# Side-chain substitutions in a minibinder against a peptidase M48-like protein

## The starting design

The starting design was an 83-residue minibinder directed at a peptidase M48-like protein from Xanthomonadaceae. All structures and changes in binding described here were predicted by computer, and none was measured at the bench.

Target sequence: MTDELPPSTVPQSTNLALMNFPEDQEFIQKFSDEMTGAIVACGRFLDLERLAGVTVGYDFDAALASVDLGYESAIARQYTNNSDVVAVAKAMNVRRDGKVMSHVVYNANVIDALVDPAHEHHLDALHIIAHEFGHVAELKWRDEAMPGLLLTRPEGEWVDVTLLLTILTAWEEYAACRMTGMIGDREALKHRYAQEFDRAAGYSLARAQEQIKQYRTHGDVDRLLVEAGEPIAMPLKMAGYLLGHLDAIEATDALEELCPAYAKSHLVTLIPALRAALRTVWDERDAGKGLAIFDALKALMIQAYAAAGIELTPLSEGEGYYANVPFTAETMPNGEADMIVARLRQQLGLD

Starting binder sequence: EDKEFTVTITFKKIKDEDGNEILKITKTFELGGKTAEVVFLIDENGDFEDFKKFMSLMREYILEFFSDKDDNKDKEVVEIYLF

The two are predicted to dock like this:
Amino acid sequence: MTDELPPSTVPQSTNLALMNFPEDQEFIQKFSDEMTGAIVACGRFLDLERLAGVTVGYDFDAALASVDLGYESAIARQYTNNSDVVAVAKAMNVRRDGKVMSHVVYNANVIDALVDPAHEHHLDALHIIAHEFGHVAELKWRDEAMPGLLLTRPEGEWVDVTLLLTILTAWEEYAACRMTGMIGDREALKHRYAQEFDRAAGYSLARAQEQIKQYRTHGDVDRLLVEAGEPIAMPLKMAGYLLGHLDAIEATDALEELCPAYAKSHLVTLIPALRAALRTVWDERDAGKGLAIFDALKALMIQAYAAAGIELTPLSEGEGYYANVPFTAETMPNGEADMIVARLRQQLGLD
Amino acid sequence: EDKEFTVTITFKKIKDEDGNEILKITKTFELGGKTAEVVFLIDENGDFEDFKKFMSLMREYILEFFSDKDDNKDKEVVEIYLF
Repeated sequence: MTDELPPSTVPQSTNLALMNFPEDQEFIQKFSDEMTGAIVACGRFLDLERLAGVTVGYDFDAALASVDLGYESAIARQYTNNSDVVAVAKAMNVRRDGKVMSHVVYNANVIDALVDPAHEHHLDALHIIAHEFGHVAELKWRDEAMPGLLLTRPEGEWVDVTLLLTILTAWEEYAACRMTGMIGDREALKHRYAQEFDRAAGYSLARAQEQIKQYRTHGDVDRLLVEAGEPIAMPLKMAGYLLGHLDAIEATDALEELCPAYAKSHLVTLIPALRAALRTVWDERDAGKGLAIFDALKALMIQAYAAAGIELTPLSEGEGYYANVPFTAETMPNGEADMIVARLRQQLGLD
Repeated sequence: EDKEFTVTITFKKIKDEDGNEILKITKTFELGGKTAEVVFLIDENGDFEDFKKFMSLMREYILEFFSDKDDNKDKEVVEIYLF
């Protein structure tokens, strides 16, 4: 132990609740002890002032539903409808006595290895626990830096707001991983985060192009921007995890060696700039810049759309964007055949 | 009736009569109308290893309290000070 207790960052009032645990008093008590210890320990190196509570449940949907948000929300609080996907944890933004706070919910099926230090997933459980508390610390920073922004719709034109909110997910994961990379098995986490990013890098362009193919049929540009936005953003979010972890452990690995599909992808021109922008936000987080601190990240989202084939050009300030979606074989429903038909129609003056 | 064993843990910072900050950790256990409460009061000098030891000791005590050995005790409260 290093090992005076630091001044506590655990707030004046927060609760830990265990839900839907098996009827095994010894296990429930041991888990509560280990989780209590983890909360106290994390409070020594993460700022947990905005922690409103912690819920751990074997029924993750029930645990999410049990949390009082302190405001009305139209969005359903559920993990995915895919029965093969196991949700891990969620740091939920809540309102308590006029303040924005975080209530963290963990899937007990995922973190119950916490009770057994010899369990092969014990270190993974510790990392998951710490990672969500990293989001609590980031939430405090963001609310203090930009008062009144959280739990409100950002003001502005909807595409501009969407670009910002989308890239903020990469920043959020970068910050959480950068604060917590030393918790758990650092090398295993490096390779796991690398694998997840590399997987997304391998398929994101094709998935974005599929949404452009759908757009050629439905003609709704606003729908295109939303639907293509997900596969465009996914590898950037995964990069946030990986880059935050690499920076936390001061890794010297070449990204192209860790991530061979990335090395061959369209992302090779984007990710170095993303890393630089994320580091700048981190380095300047106390400089009082407000929302402008994210300008370089928002500009990267525009570049990411362009690399996928959706060229966004800003109009006059506040007037939105012009979207140009060039015709290519890769973005036509029937590939080259559609390009041939389009050329023939143009030559015959049928357009 | 609800036979689910529940644990609620509350964290609170308080000040003693000399103005020193104390971390108060309250564990509340409930099963079938019986309740137990274990309170840890940890000042800035409190040893984290001692905290872990007392949590383990209290775990054994609470298991015994909720056993079927003594049906007439409905509530238990224990306070532990760590300096």

The binder's first strand paired with a target strand, through backbone hydrogen bonds from binder Ile9 and Phe11 to target Leu16 and Thr14. Its second strand and helix lay against a target helix running from about Gln25 to Val40, where binder Lys27 and Arg59 both formed salt bridges with target Asp33. Each round altered the parent sequence, meaning the best binder found up to that point.

## The salt bridges to target Asp33

In round 1, introducing histidine in place of Arg59 sharply decreased predicted affinity. The arginine had reached from the binder's helix across target Gln29 and Lys30 to Asp33. The variant could not be placed reliably on the target, possibly because histidine is shorter and mostly uncharged at neutral pH.

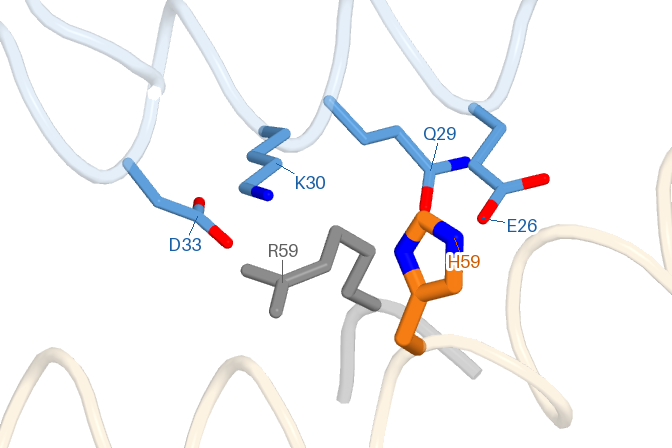
Histidine (orange) in place of binder Arg59 (gray), with target Glu26, Gln29, Lys30 and Asp33 (blue). Here and below, any dashes link polar atoms that lie close in one sampled model; the description keeps to bonds found in a majority of the models.

In round 2, the computed binding call for threonine in place of Lys27 was a large loss. No dependable binding mode emerged. A short, neutral threonine cannot reproduce the lysine's salt bridge to target Asp33, which suggested that this charge pair mattered. The starting design remained the parent sequence.

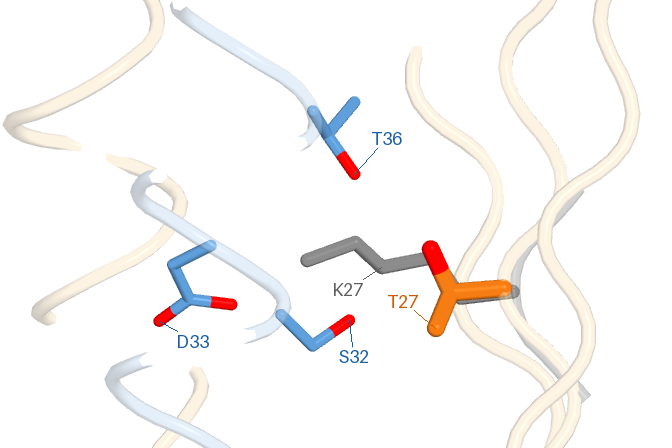
Threonine in place of binder Lys27, with target Ser32, Asp33 and Thr36.

## The binder's strands and their neighbours

With leucine in place of Thr8, the round 3 variant was predicted to bind better, and it became the parent sequence. On the first strand, threonine had grazed target Leu16, while leucine brushed both Asn15 and Leu16. A larger nonpolar side chain may have covered the target strand better, but such faint contacts explained little.

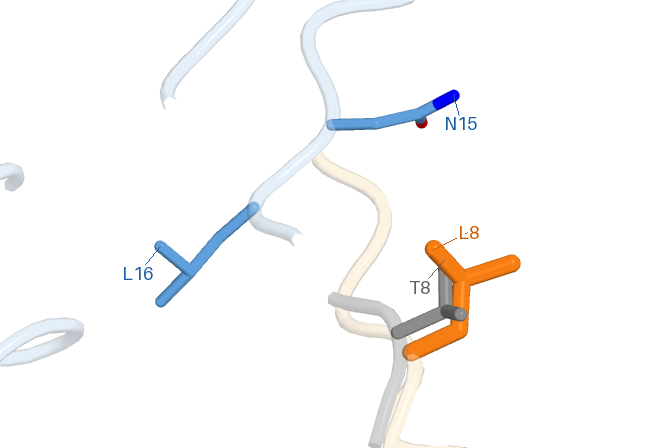
Leucine in place of binder Thr8, with target Asn15 and Leu16.

Given methionine in place of Leu8, arginine in place of Ile25 and glutamine in place of Phe66 in round 4, affinity was expected to fall steeply. Binder Ile25, on the second strand, had rested against target Thr36, and Phe66, on the helix, against Gln25. The variant's position was unresolved. Polar groups may have suited these sites poorly, though no single substitution could be blamed.

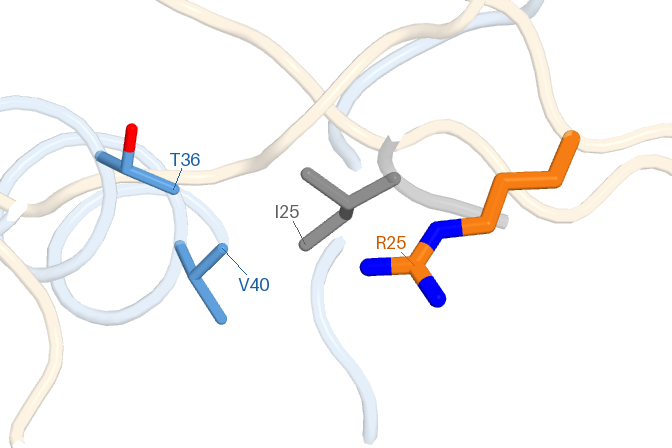
Arginine in place of binder Ile25, overlaid on the parent's pose, with target Thr36 and Val40.

For round 5, with leucine in place of Phe5, asparagine in place of Lys13 and serine in place of Lys27, the prediction was a major setback. Binder Phe5 had lain against the target helix, and Lys13 had hydrogen-bonded to the backbone of target Ser8. No credible complex resulted. Losing the Lys27 salt bridge might have sufficed, judging from round 2.

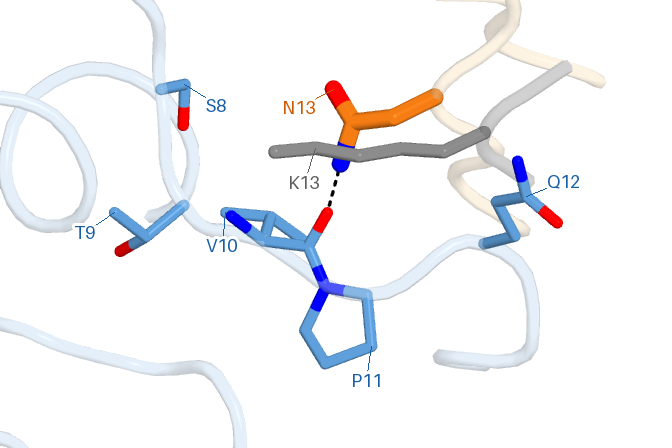
Asparagine in place of binder Lys13, with the target loop from Ser8 to Gln12.

In round 6, introducing tryptophan in place of Phe5, isoleucine in place of Phe11 and histidine in place of Arg59 greatly lowered predicted affinity. The ring of binder Phe11 had sat among target Val10, Thr14, Thr36 and Ile39, a space isoleucine would probably fill less fully. The variant's placement was uncertain, and because His59 had already been damaging alone, the cost of Ile11 remained unknown.

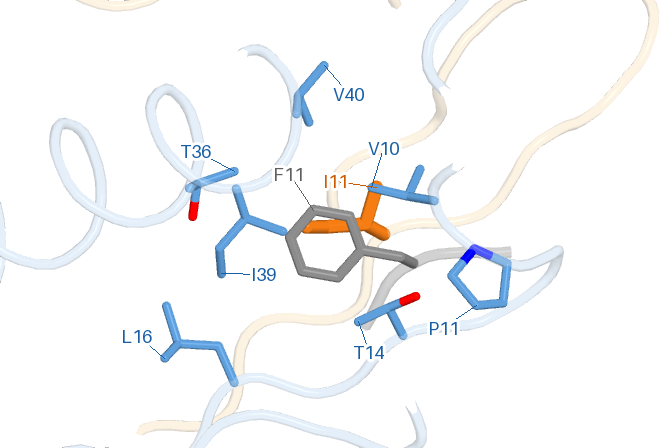
Isoleucine in place of binder Phe11, with target residues including Val10, Thr14, Thr36 and Ile39.

In round 7, the modelled call for tryptophan in place of Phe5 alone was a heavy loss. From a binder loop, phenylalanine had nestled against target Gln25, Ile28 and Gln29. Tryptophan gave no trustworthy arrangement, perhaps because its larger ring system did not fit there.

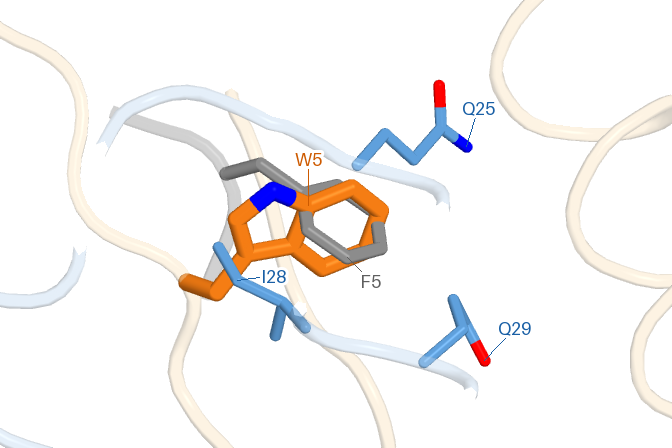
Tryptophan in place of binder Phe5, with target Gln25, Ile28 and Gln29.

## The flanking loops and the first strand

The round 8 variant, with leucine in place of Phe29, aspartate in place of Glu44 and tyrosine in place of Phe51, was predicted to bind far worse. Binder Phe29 had touched target Gln29, the loop residue Glu44 had met target Pro7, and the helix residue Phe51 had covered target Thr36 and Val40. Shorter side chains or a buried hydroxyl could each have hurt, but without a reliable model the cause stayed open.

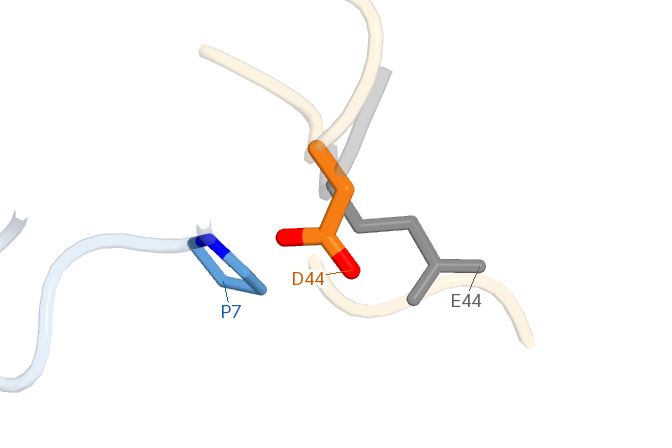
Aspartate in place of binder Glu44, with target Pro7.

Given aspartate in place of Lys12 in round 9, affinity was expected to increase, and the substitution was carried forward. Both residues only skimmed target Gln12 and Ser13. Elsewhere, binder Val7 gained contact with target Ser32, and binder Lys13 lost contact with target Thr9. These shifts did not clearly account for the gain.

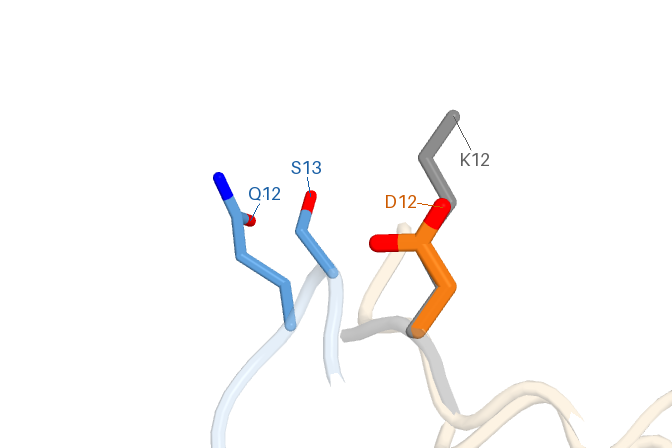
Aspartate in place of binder Lys12, with target Gln12 and Ser13.

For round 10, with tryptophan in place of Phe5, alanine in place of Val7 and isoleucine in place of Phe48, the prediction was a setback. Trp5 left the target helix and lay loosely near target Ala17 to Met19. Ala7 lost valine's contacts with target Ile28 and Ser32, while it and binder Thr6 made backbone hydrogen bonds to target Leu18. Ile48 kept target Val40 but lost Gly37 and Ala41. The rearranged strand apparently did not repay the lost packing.

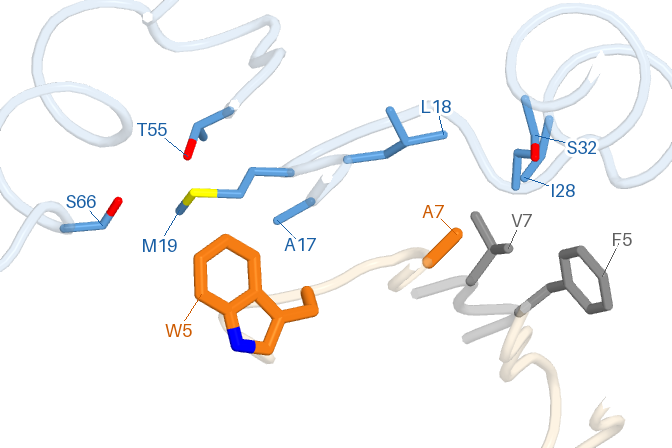
Tryptophan and alanine in place of binder Phe5 and Val7, with target residues including Ala17, Leu18, Met19, Ile28 and Ser32.

In round 11, introducing tryptophan in place of Phe5 into the parent sequence, which now carried Asp12, severely reduced predicted affinity. As in round 7, no convincing complex formed, reinforcing the inference that the site beside target Ile28 suited the smaller ring.

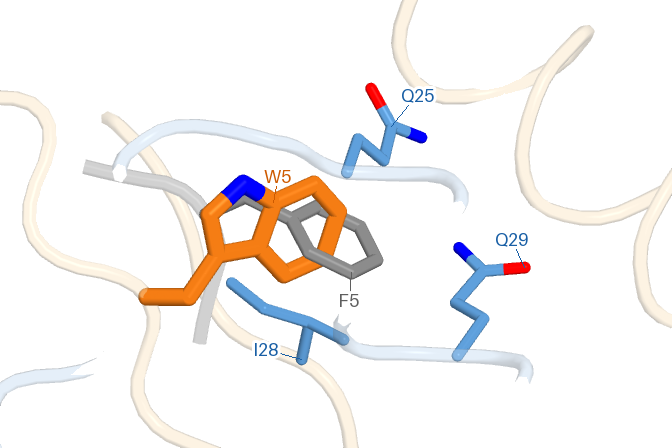
Tryptophan in place of binder Phe5, beside target Gln25, Ile28 and Gln29.

## The binder's helix and the target's N-terminal segment

In round 12, the computed call for threonine in place of Asp47, methionine in place of Phe51 and valine in place of Ile62 was a gain, and all three entered the parent sequence. Asp47, in the loop before the helix, had lacked a stable partner, whereas Thr47 met target Asp3. Position 51 exchanged target Thr36 for Leu5, and Val62 stayed against target Gln29. Binder Ile42 also reached target Leu5, Phe11 reached target Val40, and the Phe48 backbone bonded to target Asp3. Removing a negative charge and adding a flexible nonpolar chain may have let the target's acidic N-terminal segment settle, although no substitution was isolated.

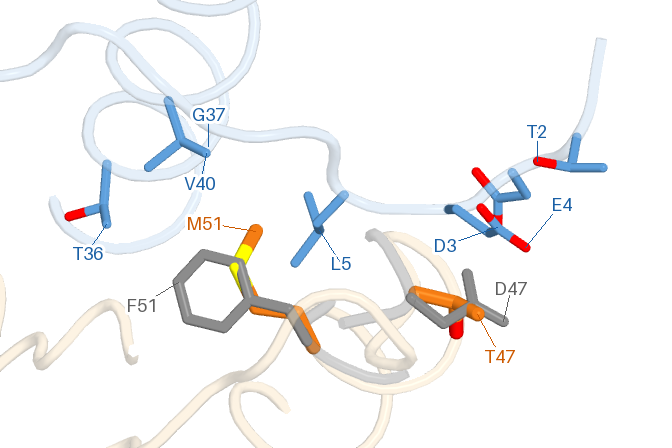
Threonine and methionine in place of binder Asp47 and Phe51, with target residues including Asp3, Leu5, Thr36 and Val40.

With isoleucine in place of Phe48, the round 13 variant was predicted to bind about as well as the parent sequence, which was retained. Isoleucine held target Val40 and Ala41 but released Asp3 and Leu5. A new salt bridge between binder Lys52 and target Glu34 may have compensated, as may the separation of binder Glu49 from the like-charged target Asp3.

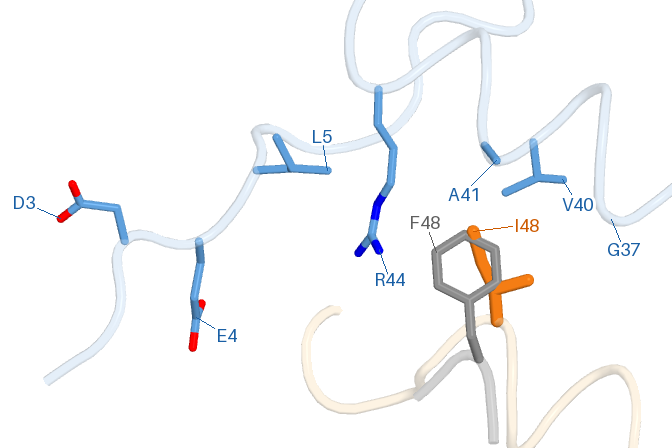
Isoleucine in place of binder Phe48, with target residues including Asp3, Leu5, Val40 and Ala41.

Given valine in place of Leu8, phenylalanine in place of Ile42 and leucine in place of Arg59 in round 14, affinity was expected to drop sharply. Binder Leu8 had by then settled against target Asn15 and Ala17, and Ile42, on the third strand, against target Leu5. The variant had no well-defined position. Leucine's inability to pair with target Asp33 was a plausible cause, though not a separable one.

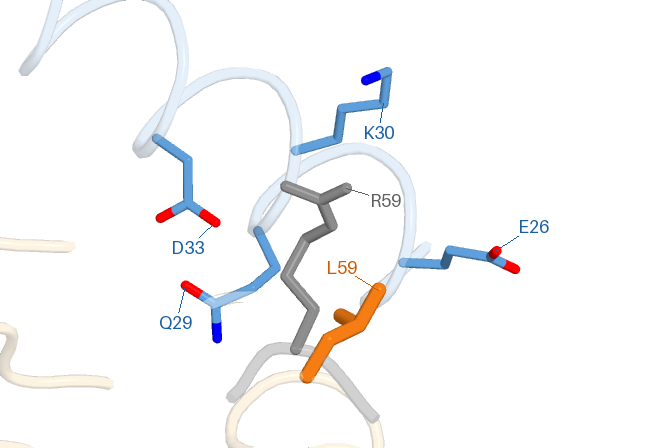
Leucine in place of binder Arg59, with target Glu26, Gln29, Lys30 and Asp33.

For round 15, with histidine in place of Arg59 alone, the prediction was a large setback. This time the complex was resolved: histidine still lay against target Gln29, Lys30 and Asp33, but a hydrogen bond replaced the salt bridge. Binder Glu49 and Met51 also lost contacts with target Asp3 and Leu5, while Ile9 gained target Ser32. The result suggested that position 59 needed a positive charge as well as packing.

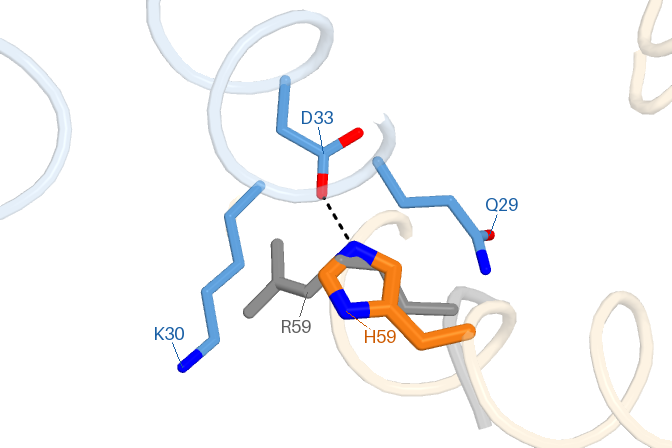
Histidine in place of binder Arg59, with target Gln29, Lys30 and Asp33.

In round 16, introducing tyrosine in place of Lys13, lysine in place of Leu31 and leucine in place of Glu49 greatly decreased predicted affinity. Binder Lys13 had bonded to target Ser8 and Gln12, Leu31 had been at the fringe of target Gln25, and Glu49 had been near target Asp3. Although one like-charge pairing was removed, the variant could not be positioned with confidence, and the individual effects were unknown.

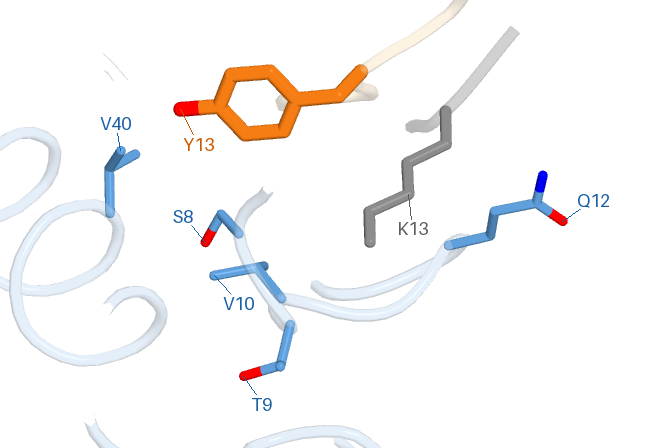
Tyrosine in place of binder Lys13, overlaid on the parent's pose, with target residues including Ser8, Thr9 and Gln12.

## The interface as a whole

The best design was that of round 12, carrying Leu8, Asp12, Thr47, Met51 and Val62. It had a confidently modelled interface and was predicted to bind far better than the starting design.

Final binder sequence: EDKEFTVLITFDKIKDEDGNEILKITKTFELGGKTAEVVFLIDENGTFEDMKKFMSLMREYVLEFFSDKDDNKDKEVVEIYLF

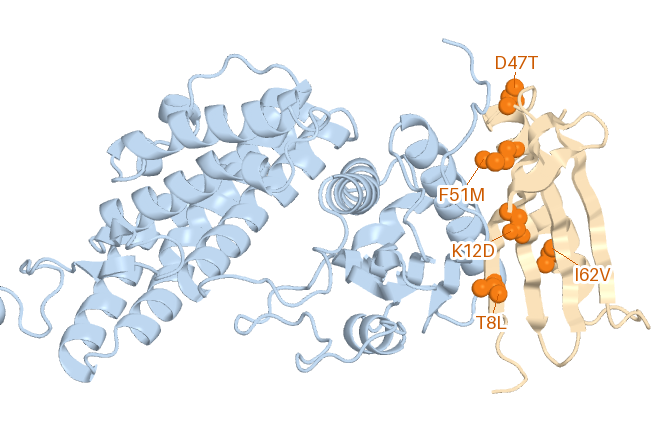
The final complex, with the target in pale blue, the binder in pale orange and the substituted side chains as orange spheres.

The predictions favored a binder that paired its first strand with target Ser13 to Leu16 and laid nonpolar side chains along the target helix. Long, positively charged residues at binder positions 27 and 59, facing target Asp33, had the clearest support, along with phenylalanine at position 5 against target Ile28. Binder Phe11 made extensive contacts between the target's strand and helix, but was never varied alone.

Leucine at binder position 8 and aspartate at 12 were each favored, the latter bonding to the backbone of target Ser13 in the final model. Thr47, Met51 and Val62 were favored as a set, with the first two engaging target Asp3 and Leu5. Position 48 accepted either phenylalanine or isoleucine against target Val40 and Ala41. The substitutions to avoid, according to the predictions, were tryptophan at position 5 and any that removed a positive charge facing target Asp33.